Client: What is the target, and where does the binder sit?

Consultant: It is an antibiotic biosynthesis monooxygenase from Chloroflexota, possibly one domain of the protein. The binder, a nanobody, sits where helices meet strands and an adjoining loop. All structures and outcomes here are computational predictions, not measurements.

Client: Here are the sequences, numbered sequentially along each chain rather than by an antibody scheme.

Target: MPAYGCYVKFTTQPGQRDALVEHLLSAAAFIEKAAGCELYIINTSPTEPESVWVTEVWRSQEEHDASLTIEGAQAAIKQVLPLLAGSPEKIDVLPVGGKGLSLA

Starting nanobody: QVQLVESGGSLVQPGGSLRLSCAASGRIFNLLAIGWFRQAPGKEREFVAAIESSDGRTNYADSAKGRFTLSRDNTKNTVYLQMNSLKPDDTAVYYCAALFYWGSRRNVKLPLYWGQGTQVTVSS

How do they fit together?

Consultant: In the binder's CDR1, R27, L31 and L32 meet the target between L81 and S87. In CDR3, F100, L112 and Y113 lie along the target helix bearing Q74, I77 and K78. The binder's W102 rests against target V8, L68, P88 and K90, while its G103 and S104 hydrogen-bond to target K90 and D65, respectively. Each variant is compared with the parent, the best design so far.

Client: What does S104T do?

Consultant: Predicted affinity is essentially unchanged, so the starting design stays the parent. Like serine, threonine at this CDR3 position touches target Y4 and Q61 and hydrogen-bonds to D65. The hydroxyl is preserved, and the extra methyl seems to add nothing.

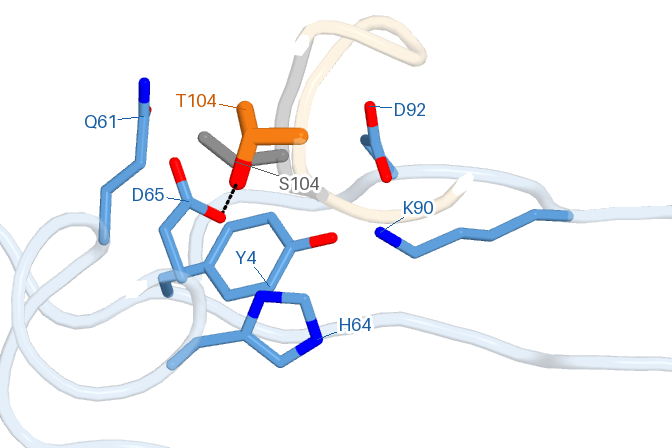
Close-up of S104T, with the old side chain gray, the new one orange, and target residues including Y4, Q61 and D65 blue. Each close-up shows one of several predicted models, with close polar atoms joined by dashes; only those that persist from model to model count as bonds in the text.

Client: And R106Y, also in CDR3?

Consultant: It is a predicted gain and becomes the parent. Neither arginine nor tyrosine holds a steady target contact here, so the benefit may come from reshaping the loop. The binder's G103 gains a backbone hydrogen bond with target P88, S104 bonds to the backbone of target K90, and P111 to target Q74. Meanwhile, binder W102 leaves target V8, and V108 leaves target D65 and L68.

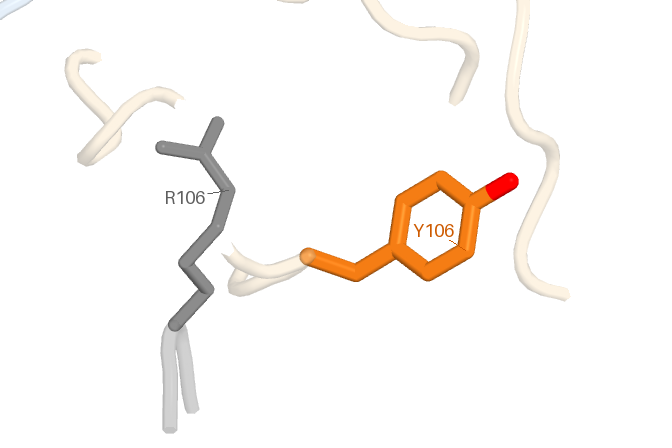
Close-up of R106Y, with the old binder laid onto the new pose and no target residue near enough to draw.

Client: What happens with G103I?

Consultant: Predicted affinity is lower. Glycine's backbone bonds to that of target P88, whereas isoleucine finds no lasting contact. The pose shifts, and binder W102 loses target L68. A branched hydrocarbon may disturb the backbone pairing while offering nothing in return.

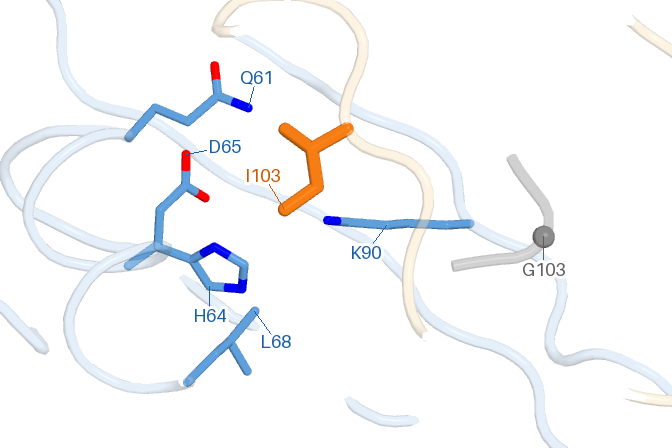
Close-up of G103I near target D65, L68 and K90, with the old binder laid onto the new pose.

Client: How about S104G?

Consultant: This is predicted to destabilize the complex. In the current parent, serine hydrogen-bonds to the backbone of target K90. Glycine has no hydroxyl and makes no steady contact, so the likely cost is a bond that this loop arrangement relies on.

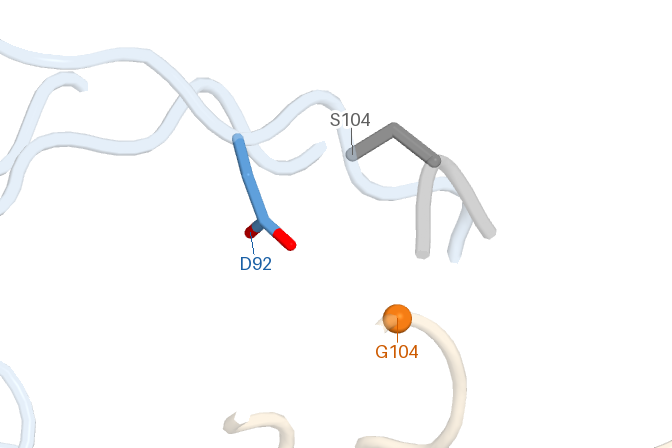
Close-up of S104G near target D92, with the old binder laid onto the new pose.

Client: What does I28R do in CDR1?

Consultant: It gives a predicted loss. Isoleucine lies against target L81, and arginine touches both L81 and P82. Broader contact does not help, perhaps because a charged, flexible side chain suits this nonpolar patch less well.

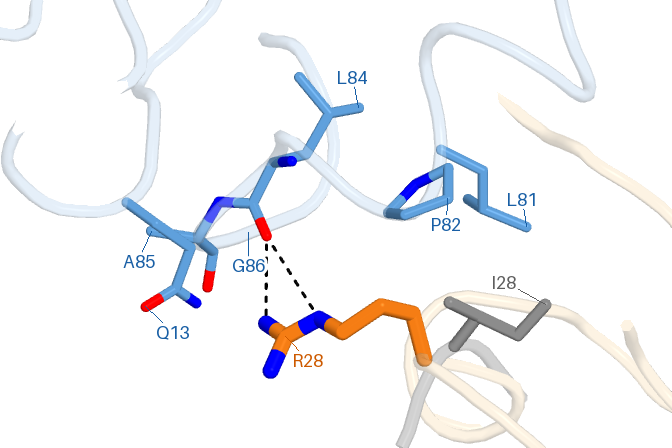
Close-up of I28R beside target L81, P82 and L84.

Client: Back in CDR3, what about L112A?

Consultant: Predicted affinity is far lower. Leucine nestles against target Q74, I77 and K78, and its backbone hydrogen-bonds to K78. With alanine, no reliable binding arrangement emerges. A lone methyl is probably too little to cover this helix face.

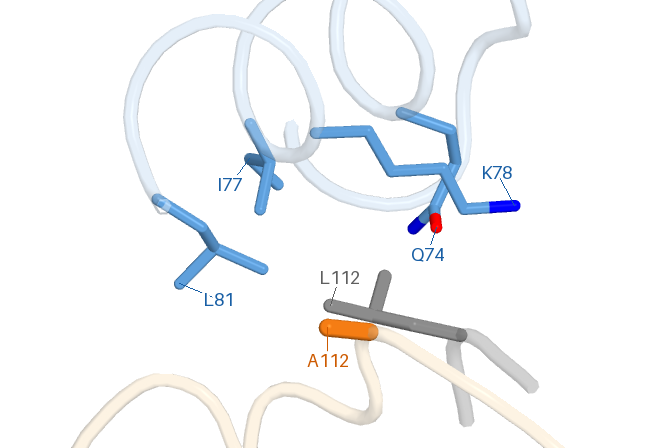
Close-up of L112A with target Q74, I77, K78 and L81.

Client: And its neighbor, with P111I?

Consultant: The prediction is about level, and the parent stays. Proline's backbone bonds to target Q74, which isoleucine only grazes. The pose moves: binder F100 gains target L84 and Y101 gains target K90, while W102 loses target L68 and P88. These exchanges may roughly cancel.

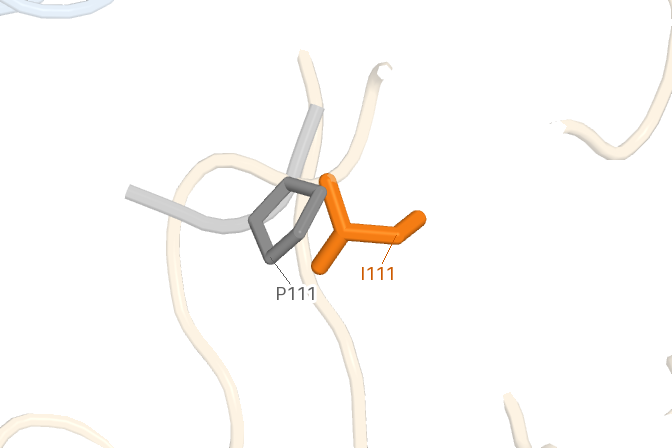
Close-up of P111I, with no target residue near enough to draw.

Client: How does L112W fare?

Consultant: It brings a large predicted loss. Tryptophan still touches target I77 and K78 and reaches L81, but gives up leucine's contact with Q74 and the backbone bond to K78. The binder shifts, breaking its bonds from G103 to target P88 and from S104 to target K90. The bulky ring appears to fit only by displacing the loop.

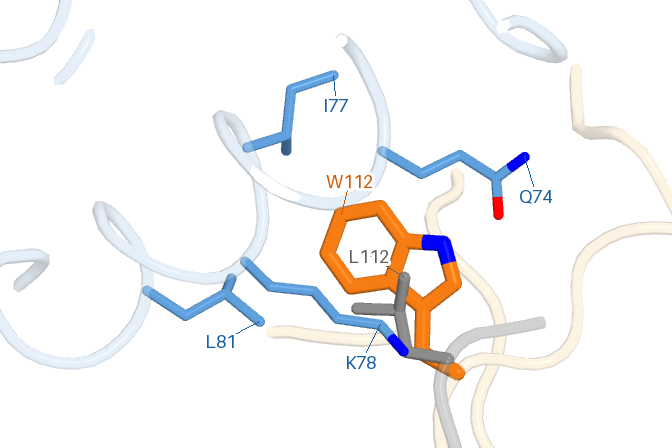
Close-up of L112W with target Q74, I77, K78 and L81.

Client: And L112Y?

Consultant: It is predicted to destabilize the complex severely. Leucine's fit against the target helix gives way to an uncertain pose, so there are no new contacts to interpret. Taken with alanine and tryptophan, this suggests a need for moderate aliphatic bulk.

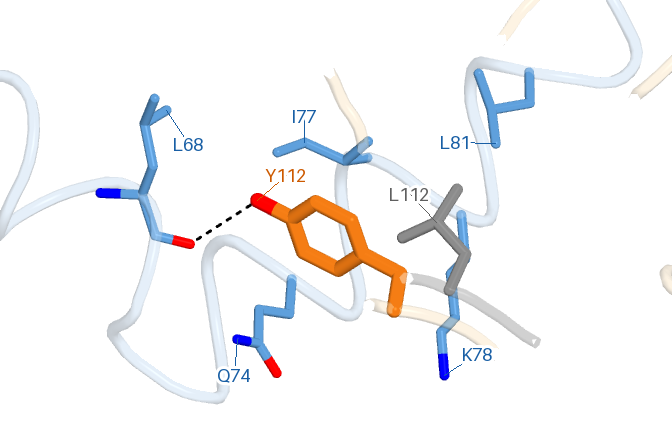
Close-up of L112Y with target L68, Q74, I77, K78 and L81.

Client: What comes of F100Y?

Consultant: Predicted affinity falls. This CDR3 phenylalanine spans target I77, L81 and P88, while tyrosine keeps only I77. The pose shifts, and binder G103 loses its bond with target P88. The added hydroxyl is probably hard to accommodate among these nonpolar side chains.

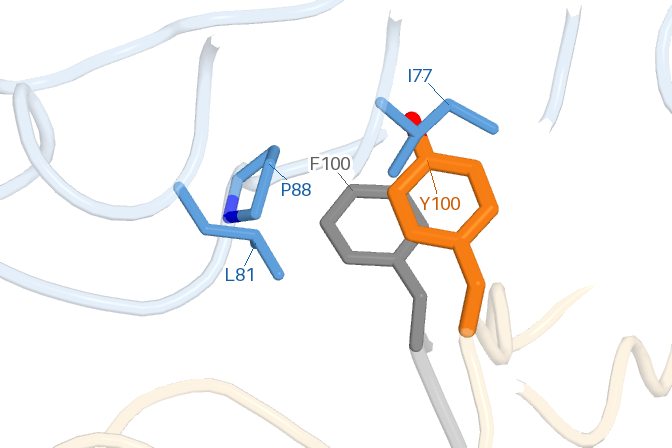
Close-up of F100Y with target I77, L81 and P88.

Client: What about G103L?

Consultant: The result is a predicted loss. As with isoleucine, glycine's backbone bond to target P88 disappears, no stable contact replaces it, and the binder moves. Binder S104 also loses target K90. Purely hydrophobic side chains seem to have no useful partner here.

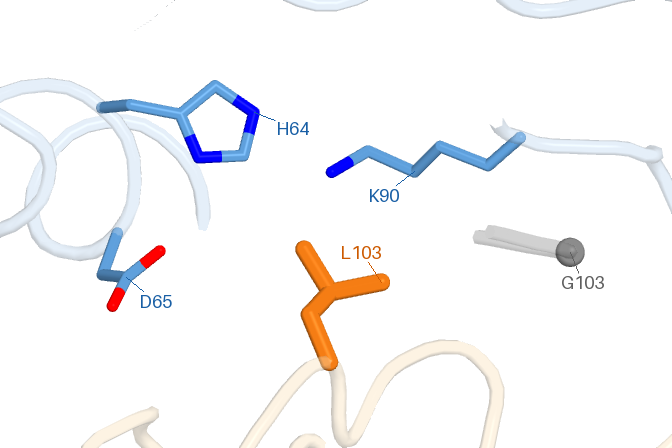
Close-up of G103L near target H64, D65 and K90, with the old binder laid onto the new pose.

Client: And Y113R, at the end of CDR3?

Consultant: Predicted affinity is much lower. Tyrosine lies against target K78, but arginine makes no steady contact, plausibly because it replaces a flat packing surface with a positive charge near lysine. In the shifted pose, binder R57 forms a salt bridge with target E89, but I28 and L32 both lose target L81.

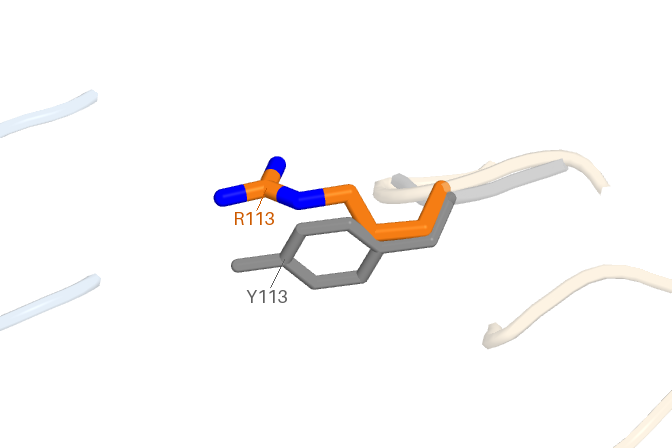
Close-up of Y113R, with the old binder laid onto the new pose and no target residue near enough to draw.

Client: What does K109N do?

Consultant: It is predicted to be roughly neutral and is not kept. Neither residue at this CDR3 position steadily engages the target. Binder I28 picks up target P82, while the bonds from S104 to target K90 and from P111 to target Q74 lapse, with little net effect.

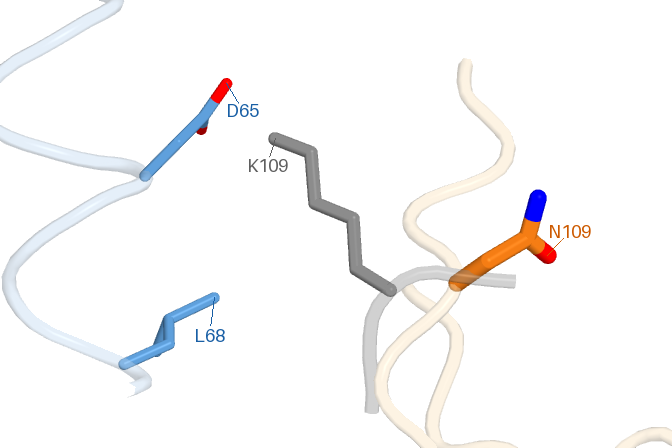
Close-up of K109N near target D65 and L68.

Client: How does G103R turn out?

Consultant: It is predicted to stabilize the complex, making R106Y+G103R the parent. Arginine keeps glycine's backbone bond with target P88, lies along S87 and E89, hydrogen-bonds to the S87 backbone and forms a salt bridge with E89. So there is room for a side chain, and charge and hydrogen bonding probably supply what isoleucine and leucine lack. Binder S104 does lose its bond to target K90.

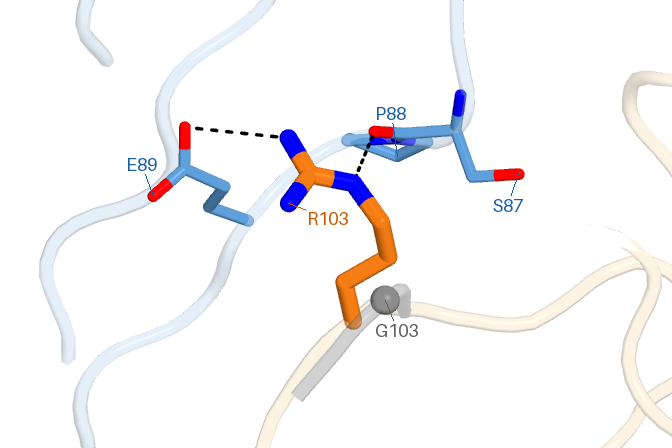
Close-up of G103R with target S87, P88 and E89.

Client: What about S104G on this parent?

Consultant: Here predicted affinity is higher, and the change is carried forward. Serine now only rests against target K90, and glycine hardly brushes it. Binder Y106, however, gains a hydrogen bond to target H64 and packing against D92. With serine's bond already gone, removing its side chain probably costs little and lets the tyrosine settle in. The same change can have opposite effects in different parents.

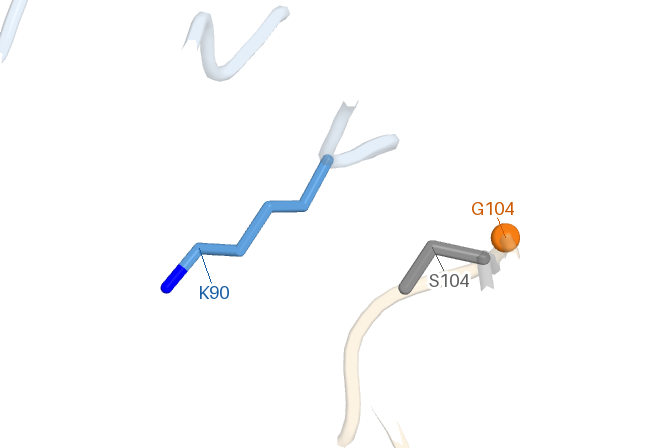
Close-up of S104G beside target K90.

Client: And Y101F in CDR3?

Consultant: The predicted loss is large. Tyrosine touches and hydrogen-bonds to target S87, whereas phenylalanine has no steady contact. Binder R103 also loses its hold on target S87 and its backbone bond with P88. The hydroxyl therefore seems to support a wider network along this target loop.

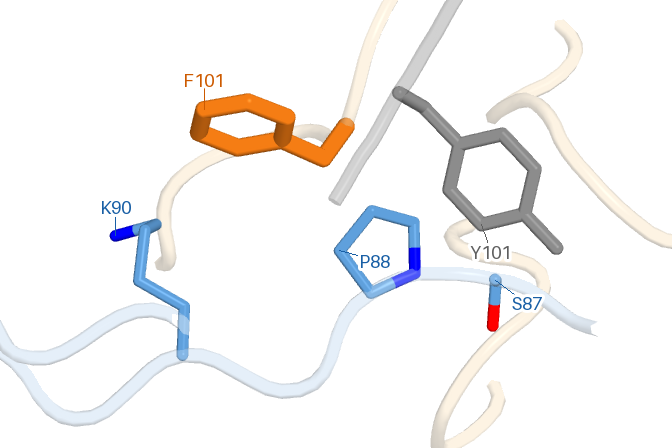
Close-up of Y101F with target S87, P88 and K90.

Client: What happens with L112V?

Consultant: Predicted affinity is about the same, so the parent stays. Valine keeps target I77 and the backbone bond to K78, though it loses leucine's packing on Q74 and K78. Binder Y113 gains target L81, perhaps compensating. A branched aliphatic residue appears sufficient, although valine sits in a different parent from the other substitutions here.

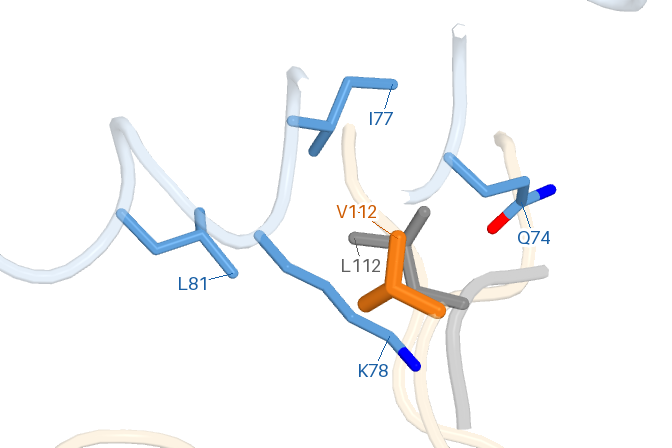
Close-up of L112V with target Q74, I77, K78 and L81.

Client: Which design is best overall?

Consultant: G103R+S104G+R106Y, with far higher predicted affinity than the start and a confidently modelled interface. Its R103 pairs with the backbone of target P88 and K90, and its Y106 hydrogen-bonds to target H64 and D65 while lying against K90 and D92.

Final nanobody: QVQLVESGGSLVQPGGSLRLSCAASGRIFNLLAIGWFRQAPGKEREFVAAIESSDGRTNYADSAKGRFTLSRDNTKNTVYLQMNSLKPDDTAVYYCAALFYWRGRYNVKLPLYWGQGTQVTVSS

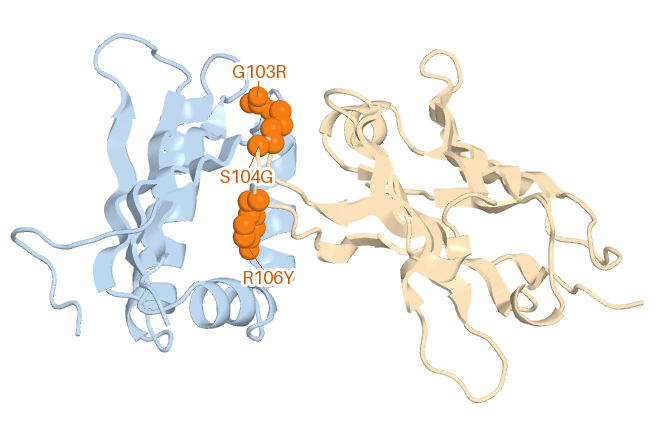
The whole final complex, with the target pale blue, the binder pale orange, and side chains that differ from the start as orange spheres.

Client: So what does this target want from a binder?

Consultant: The predictions favor nonpolar packing on the helix and polar bonds along the neighboring loop and strand. Against target I77, K78 and L81, they favor binder F100 without a hydroxyl, leucine or valine at 112, and an aromatic Y113, with I28 preferred to arginine in CDR1. Along target S87 to K90, they favor the hydroxyl of binder Y101 and a long, positive R103. Binder W102 covers target L68, P88 and K90, though no variant tests it. Tyrosine at 106 is favored, with glycine at 104 once R103 is present, while binder positions 109 and 111 tolerate the changes tried.

The predictions argue against alanine or large aromatics at binder position 112, isoleucine or leucine at 103, arginine at 113, and removing a hydroxyl that still bonds to the target.